# A nanobody against ribosomal protein bS6

The target is small ribosomal subunit protein bS6 from Bacillota.

Target sequence: MTYESVIIFSPQLDEEALENAINRVQEVIKNGEGEIIKADRWGKRRLAYEIKDFTEGYYLLVEMNAPSSAVQELDRVLRISDDVIRHMIIRLNT

Starting nanobody, numbered sequentially like the target: DVQLQESGGGLVQAGGSLRLSCAASGSLLSLALVGWWRQAPGKEREFVARINSSGDRRLADSVKGRFTISIDSAENTLALQMNRLKPEDTAVYYCFAFGADEYWGQGTQVTVSS

Modelled complex:
Amino acid sequence: MTYESVIIFSPQLDEEALENAINRVQEVIKNGEGEIIKADRWGKRRLAYEIKDFTEGYYLLVEMNAPSSAVQELDRVLRISDDVIRHMIIRLNT
Amino acid sequence: DVQLQESGGGLVQAGGSLRLSCAASGSLLSLALVGWWRQAPGKEREFVARINSSGDRRLADSVKGRFTISIDSAENTLALQMNRLKPEDTAVYYCFAFGADEYWGQGTQVTVSS
């Protein structure tokens, strides 16, 4: 299954914390037997609306081939992460 | 808060074309992702196409080569051009946006007859 995730990280992360947060995303996917196709760092961008009192965020786009169980685990990890202010996951094989 | 309204659905014969439009109350270009999902009776809502904030387009494998997604920034509308329609494309088509929250339109029915 091919999936895409858009992840918006807290703008308060310094460079090392952001790198660690991005690596954790990749590790969750790989540990669930997923393969990362593409990981695009869009950098710090303005948000259309304020999210949790932020007007900016660091954007990451990840495209992956993964079983649905790995994607469910990624979704769970992103929901509880203090570093992530918003995320979504799209199944592209339709 | 973003309000989305679809238009352009209807009945068309197989092989035909339709163009869907989605009007938005907020700037589409400032959102992380805008796109189209569809839901056929008795099925889960499924991805059709999206444009992300860098302007990159992605379409579902089932519609590649037949559908085209675009934004008219002057009109602040998202469009889905659907060509060579098949009965399998019959569904309610929803405009979707992602940013501060997930925003869905109310849907527009597309029916493709054989």

Nothing here was tested in an assay: all structures and all effects on binding are a model's predictions.

## Around the three CDR loops

Q: The starting nanobody is the current lead. What does the replacement Ser53Ala do in its CDR2?

A: It is predicted to be neutral. The serine only grazes the target's Trp42 and Arg45, while the alanine rests against Trp42, as the binder's Ser54 now does too. Farther away, the binder's Asp61 loses its hydrogen bond to target Asn93. The serine hydroxyl appears dispensable, but removing it earns nothing, so the current lead stays.

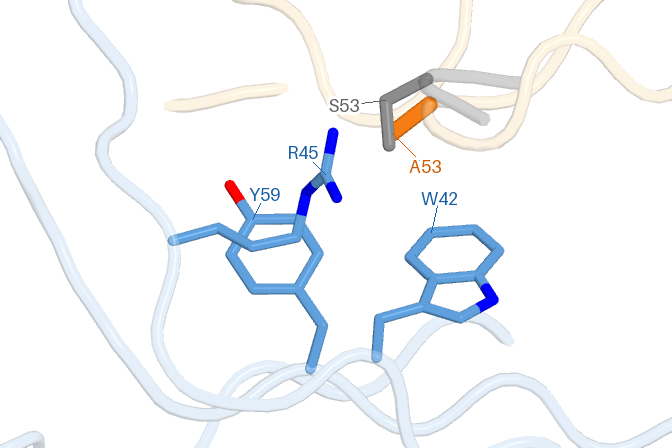
Ser53Ala near Trp42, Arg45 and Tyr59, with the old side chain gray, the new one orange and target residues blue. Here and below, any dashes link polar atoms that lie close in one sampled model; a bond that most other predictions lack is treated as absent in the text.

Q: How does a design with Gly26Trp in CDR1 fare?

A: It comes out level in the prediction and is not kept. Glycine hardly reaches the target's Tyr49, whereas tryptophan lies against the neighboring Ala48. There is room for a large ring beside this target loop, but the contact is probably too peripheral to matter.

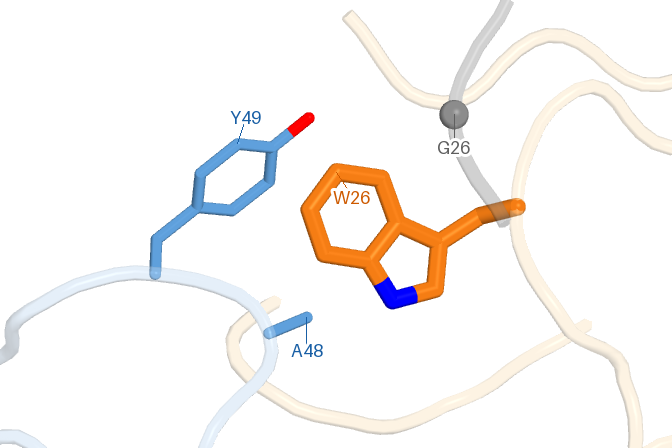
Gly26Trp beside the target's Ala48 and Tyr49.

Q: Phe98Tyr adds a hydroxyl to a CDR3 ring. What follows?

A: The replacement is predicted to be deleterious. Phenylalanine sits on the target's Val6, Ile8, His87 and Met88. Tyrosine gives up Ile8, touches Arg86 and hydrogen-bonds to the backbone of His87 and Met88. Meanwhile, the binder's framework loses hydrogen bonds to target Asn93 and Thr94. Satisfying the hydroxyl may pull the ring from its best position on this largely nonpolar patch. Phe98 stays.

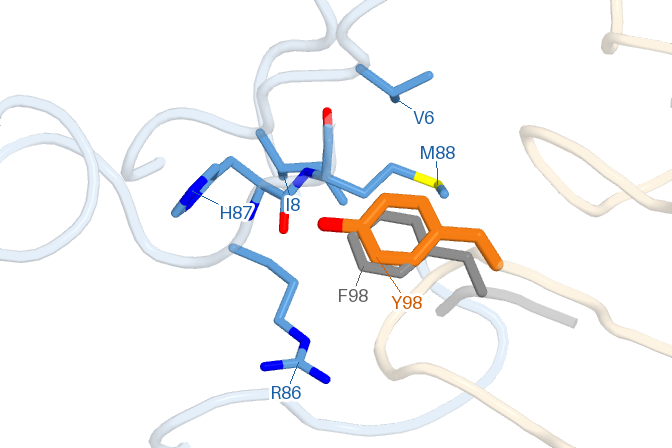
Phe98Tyr among the target's Val6, Ile8, Arg86, His87 and Met88.

Q: What happens with Gly99Trp, at the next position in CDR3?

A: The prediction shows no real change. Glycine has only a glancing contact with the target's Arg86; tryptophan leans on Leu47 and Ala48, and the nanobody shifts. Binder Asp101 gains a hydrogen bond to target Tyr49, but binder Val2 leaves that tyrosine and binder Phe47 leaves target Ile90. Gains and losses seem to cancel, and the current lead is unchanged.

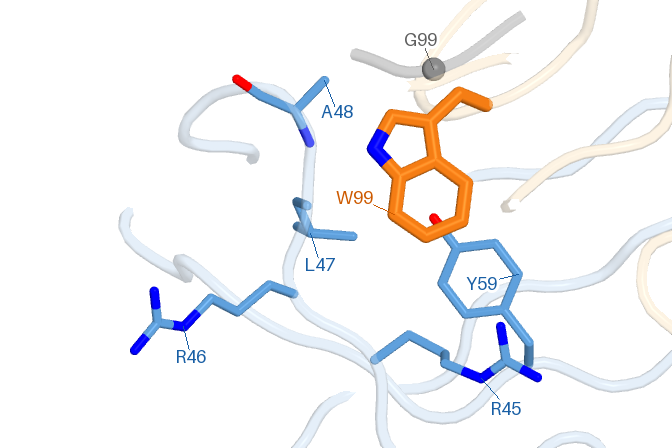
Gly99Trp by the target's Arg45, Arg46, Leu47, Ala48 and Tyr59.

Q: Glu102Gln removes a negative charge from CDR3. Does that matter?

A: This replacement is predicted to be neutral and is set aside. Glutamate is only loosely in touch with the target's Arg86, and glutamine just as loosely with His87 and Met88. With no salt bridge at this position to begin with, the charge presumably contributes little.

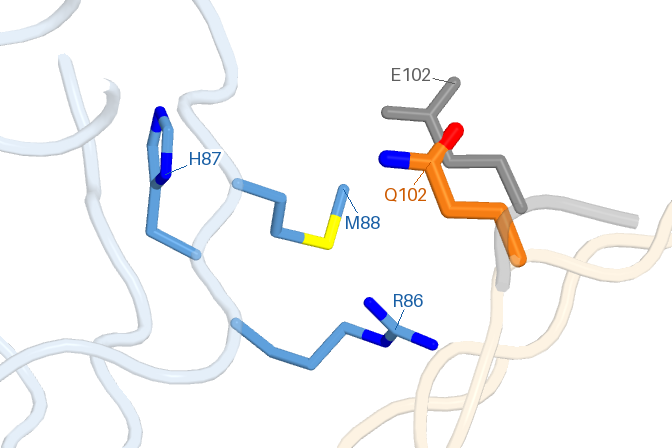
Glu102Gln near the target's Arg86, His87 and Met88.

## Charged side chains of CDR2 and CDR3

Q: What is the effect of Arg58Ser in CDR2?

A: The design comes out behind in the prediction. Arginine forms a salt bridge with the target's Glu63 and lies along Leu92; serine keeps only the Leu92 contact. The binder's Asn52 moves from target Trp42 to Glu4 and Leu61, and binder Phe47 and Ala60 let go of target Thr94. The cost could come from losing the charge, the bulk or both, which this design cannot separate. Arg58 remains.

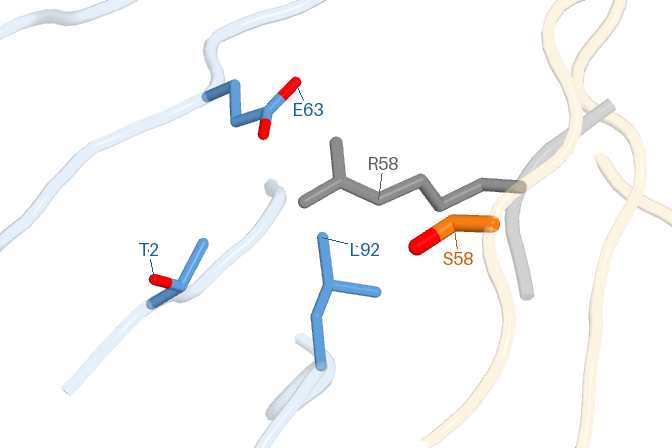
Arg58Ser with the target's Thr2, Glu63 and Leu92.

Q: Asp101Glu lengthens an acidic side chain in CDR3. How does it compare?

A: It finishes even with the current lead in the prediction and is not adopted. Aspartate makes a salt bridge with the target's Arg86, whereas the longer glutamate scarcely meets that residue. Opposite charges need suitable geometry to pair, yet this particular pair seems to be worth little.

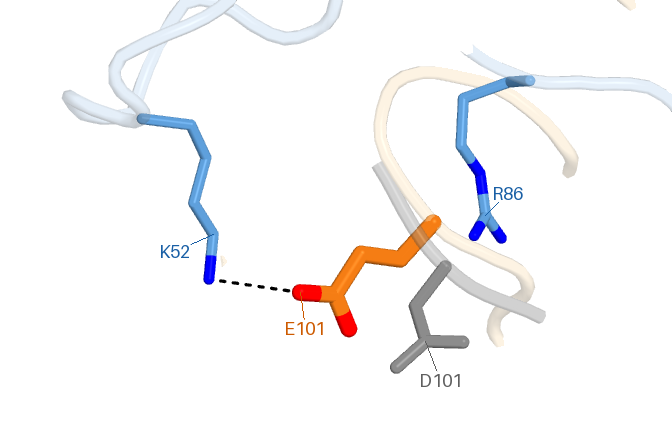
Asp101Glu near the target's Lys52 and Arg86.

Q: And Arg50Tyr, in CDR2?

A: This one is predicted to be deleterious, so Arg50 is retained. The arginine's salt bridge with target Glu4 gives way to a tyrosine hydrogen bond, with the ring lying against Glu4 and Ile90. The binder's Arg58 now pairs with Glu4 and leaves target Leu92, and framework contacts with target Thr94 are lost. Glu4 seems best served by a positive partner at position 50, since recruiting another disturbs the surroundings.

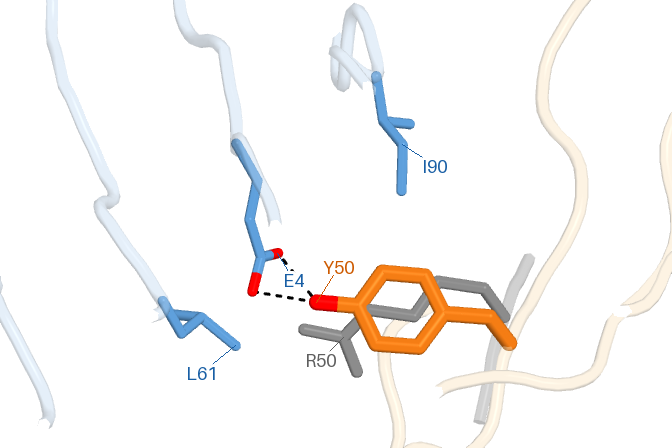
Arg50Tyr beside the target's Glu4, Leu61 and Ile90.

## Nonpolar side chains facing the target's strands

Q: What does Leu33Arg do in CDR1?

A: It comes out far behind in the prediction and is dropped. Leucine sits lightly over the target's Glu4, Val6, Met88 and Ile90. With arginine, the model cannot place the nanobody reliably, so there are no new contacts to read. Although Glu4 is close, the rest of this patch is hydrophobic, and burying a long, charged side chain there is probably costly.

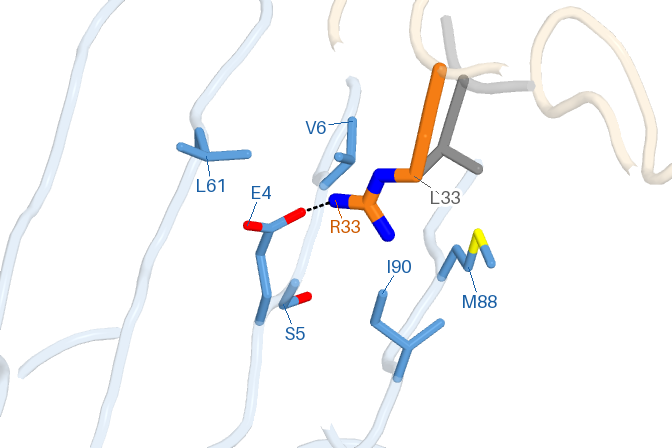
The site of Leu33Arg, with the target's Glu4, Val6, Leu61, Met88 and Ile90.

Q: How does Phe96Tyr, at the base of CDR3, perform?

A: A neutral effect is predicted. Both rings rest on the target's Met88, and the other contacts hold. The hydroxyl apparently finds room here without finding a partner, unlike the one added at position 98. The current lead keeps its phenylalanine.

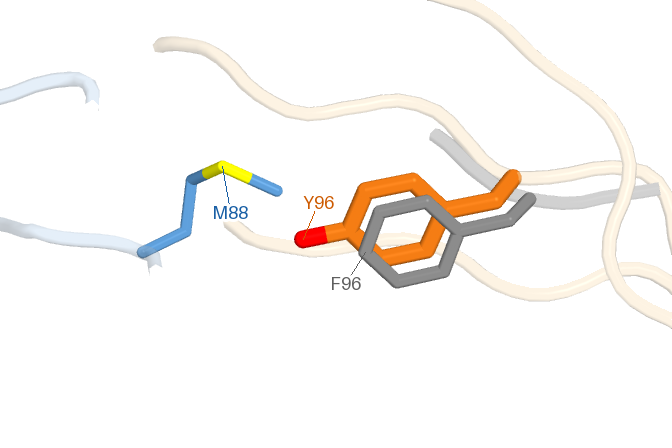
Phe96Tyr next to the target's Met88.

Q: What about Phe96Ile at the same position?

A: That design falls behind in the prediction and is not kept. Isoleucine makes no lasting contact with the target, so the packing on Met88 disappears, and the binder's Ala60 also leaves target Thr94. Taken with the tyrosine result, this suggests that being hydrophobic is not enough: position 96 needs the reach and flat face of a ring.

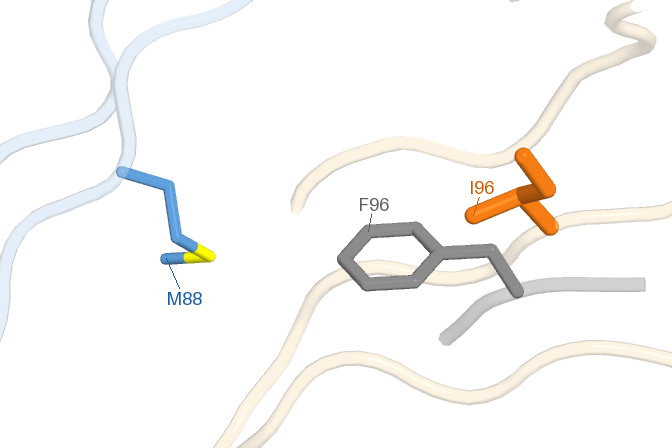
Phe96Ile and the target's Met88.

Q: What comes of Phe98Asn in CDR3?

A: It is predicted to be deleterious, and the current lead stands. No trustworthy arrangement of the complex emerges. A small polar amide is unlikely to cover the target's Val6, Ile8, His87 and Met88 as phenylalanine does, and it would be costly to shield from water.

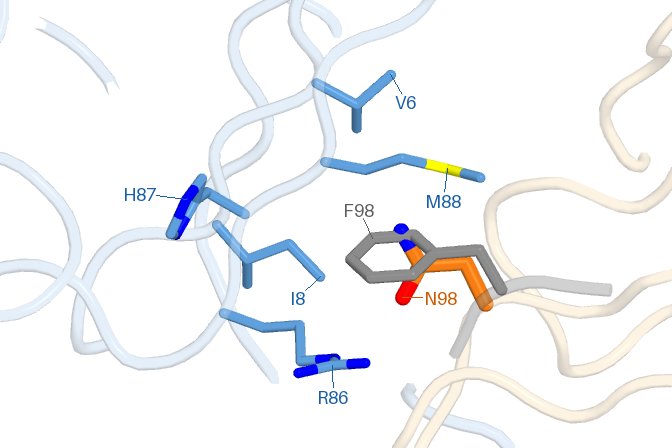
The site of Phe98Asn, with the target's Val6, Ile8, Arg86, His87 and Met88.

Q: How does the branched side chain of Phe98Thr do in that spot?

A: It lands far behind in the prediction and is discarded. Again the model finds no dependable way to seat the nanobody. Threonine is short and partly polar, so it probably leaves the patch around target Val6 and Ile8 unfilled. With tyrosine and asparagine also trailing, the likely requirement is a large, wholly nonpolar side chain.

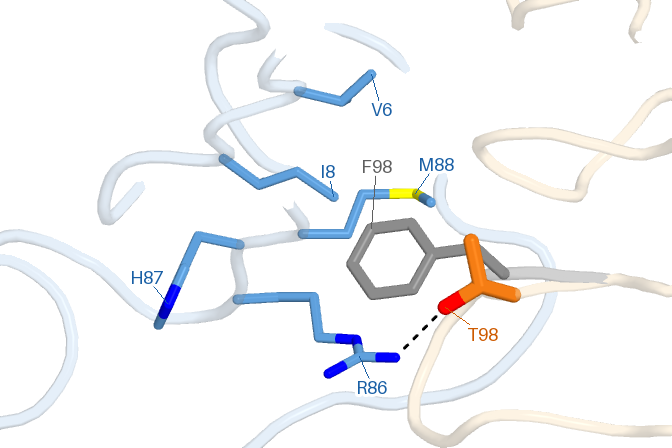
The site of Phe98Thr, with the target's Val6, Ile8, Arg86, His87 and Met88.

Q: Ala32Leu enlarges a CDR1 side chain. What is the result?

A: The design is level with the current lead in the prediction. Leucine keeps alanine's contact with the target's Tyr59 and extends to Ile8, while the distant bond between binder Asp61 and target Asn93 lapses. The contacts do not explain why the extra packing brings no gain. Ala32 stays.

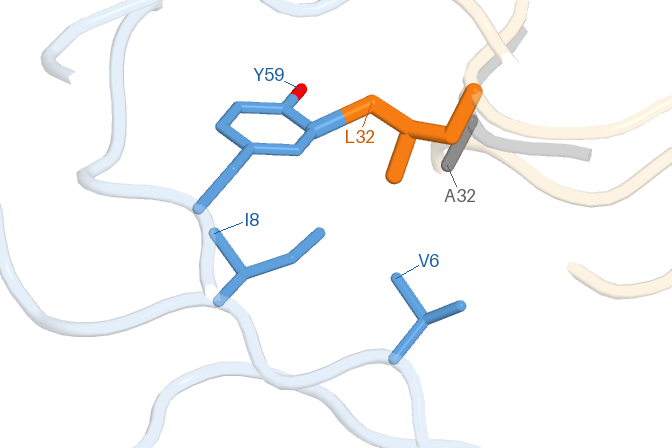
Ala32Leu near the target's Val6, Ile8 and Tyr59.

## Across the target's sheet and adjoining loops

Q: What does Gly99Asp do in CDR3?

A: It comes out ahead in the prediction and becomes the current lead. Where glycine only skimmed the target's Arg86, aspartate nestles against Ala48 and Tyr59, hydrogen-bonding to the backbone of the first and the side chain of the second. No other contact is lost. Tryptophan reached the same loop without benefit, which suggests that a compact hydrogen-bond acceptor suits it better than bulk.

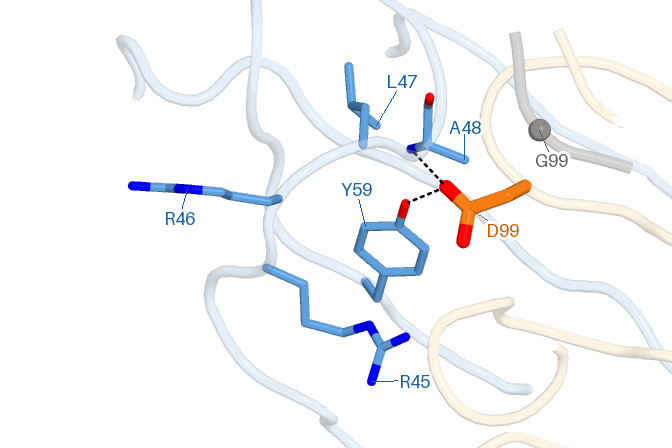
Gly99Asp by the target's Arg45, Arg46, Leu47, Ala48 and Tyr59.

Q: With Asp99 in place, what is the effect of Arg58Tyr in CDR2?

A: The replacement is predicted to be neutral and is not carried forward. Tyrosine gives up the salt bridge with target Glu63, keeps the contact with Leu92 and hydrogen-bonds to Asn93, while framework contacts with target Thr94 fall away. Since serine was deleterious here in the earlier lead, the position may need a sizeable side chain with a polar tip more than a positive charge.

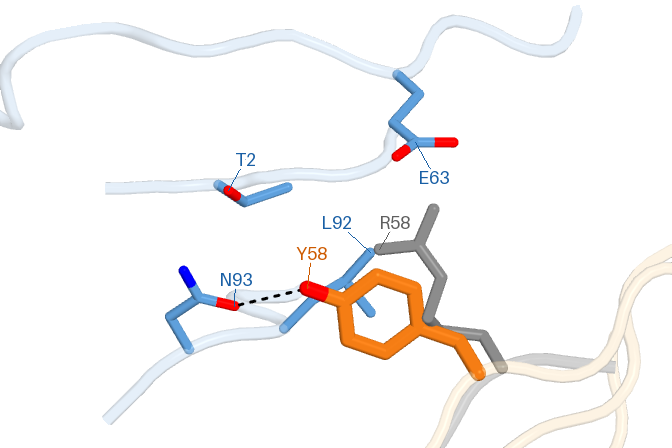
Arg58Tyr with the target's Thr2, Glu63, Leu92 and Asn93.

Q: Leu33Ile swaps one isomer for another in CDR1. What happens?

A: It is predicted to be beneficial and joins Asp99 in the current lead. Leucine only brushed the target's Glu4, Val6, Met88 and Ile90, but isoleucine settles against Val6, Trp42, Tyr59 and Met88. The nanobody shifts, bringing its Leu28 onto target Tyr49 and its Leu31 onto target Leu47 and Ala48. In exchange, binder Ala32 leaves target Tyr59, and some framework contacts with target Thr94 go. Branching nearer the backbone seems to fit this hydrophobic surface better and to draw CDR1 against the adjoining loop.

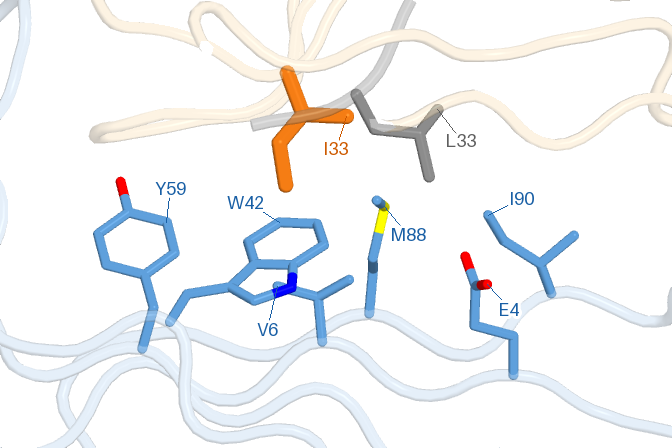
Leu33Ile among the target's Glu4, Val6, Trp42, Tyr59, Met88 and Ile90.

Q: How does Ser53Ala fare in CDR2 of a nanobody that now carries Ile33 and Asp99?

A: Once more the predicted effect is neutral, and Ser53 stays. In this lead the serine hydrogen-bonds to the target's Arg45, whereas alanine has no consistent contact; binder Trp37 also slips off target Ile90. The hydrogen bond probably adds little, perhaps because water can satisfy both partners about as well.

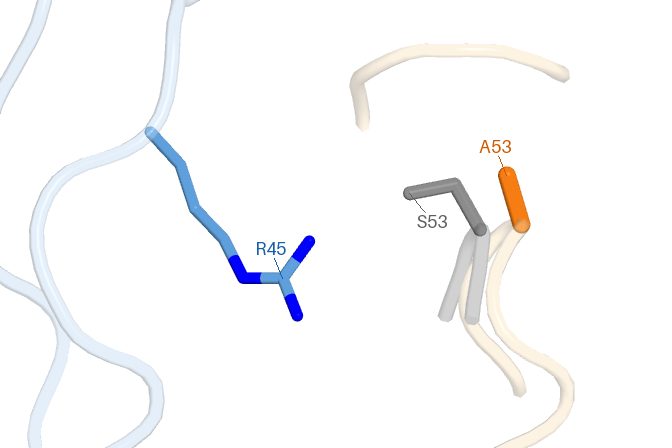
Ser53Ala near the target's Arg45.

Q: What follows from Ala100Leu in CDR3?

A: The design comes out far behind in the prediction and is not kept. Alanine tucks against the target's Tyr49 and Ile51, with a backbone hydrogen bond to Arg86. Leucine keeps that bond but contacts Leu47 instead, and the nanobody moves. Binder Leu28 and Leu31 lose the loop contacts that came with Ile33, and a few regained contacts, such as binder Ala32 on target Tyr59, do not compensate. The space appears too tight for leucine.

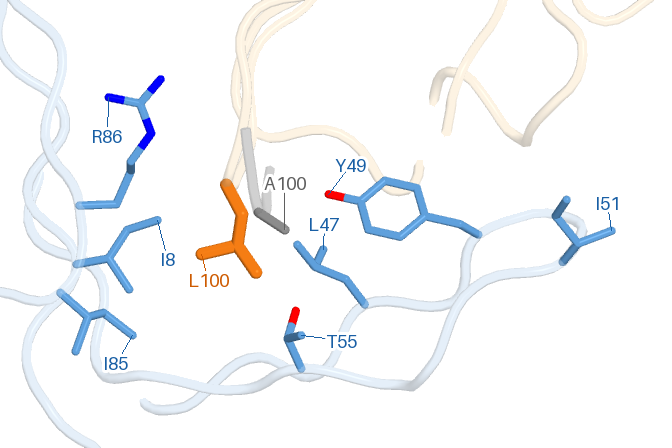
Ala100Leu with the target's Ile8, Leu47, Tyr49, Ile51 and Arg86.

## What the target wants from a binder

The best design carries Leu33Ile and Gly99Asp. It comes out far ahead of the starting nanobody in the prediction, although confidence in its modelled interface is only moderate.

Final sequence: DVQLQESGGGLVQAGGSLRLSCAASGSLLSLAIVGWWRQAPGKEREFVARINSSGDRRLADSVKGRFTISIDSAENTLALQMNRLKPEDTAVYYCFAFDADEYWGQGTQVTVSS

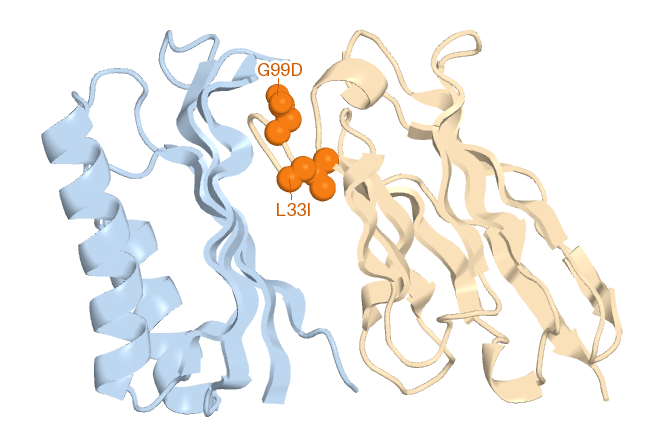
The final complex, with the target pale blue, the binder pale orange and the Leu33Ile and Gly99Asp side chains as orange spheres.

The predictions favor nonpolar cover for the target's strands around Val6, Ile8 and Met88. On the binder, that means phenylalanine at 98, isoleucine at 33 and an aromatic ring at 96. Along the target loop from Leu47 to Ile51, they favor a small residue at binder position 100 and aspartate at 99, which in the final model hydrogen-bonds to the backbone of target Ala48 and Tyr49.

Among polar contacts, they favor binder Arg50 opposite target Glu4 and a large, polar-tipped residue at binder position 58, beside target Leu92. Binder positions 26, 32, 53, 101 and 102 tolerate the replacements tried without gaining from them.

The replacements to avoid, according to the predictions, are arginine at 33, small or polar-tipped residues at 98, and leucine at 100, along with loss of the ring at 96, tyrosine at 50 and serine at 58.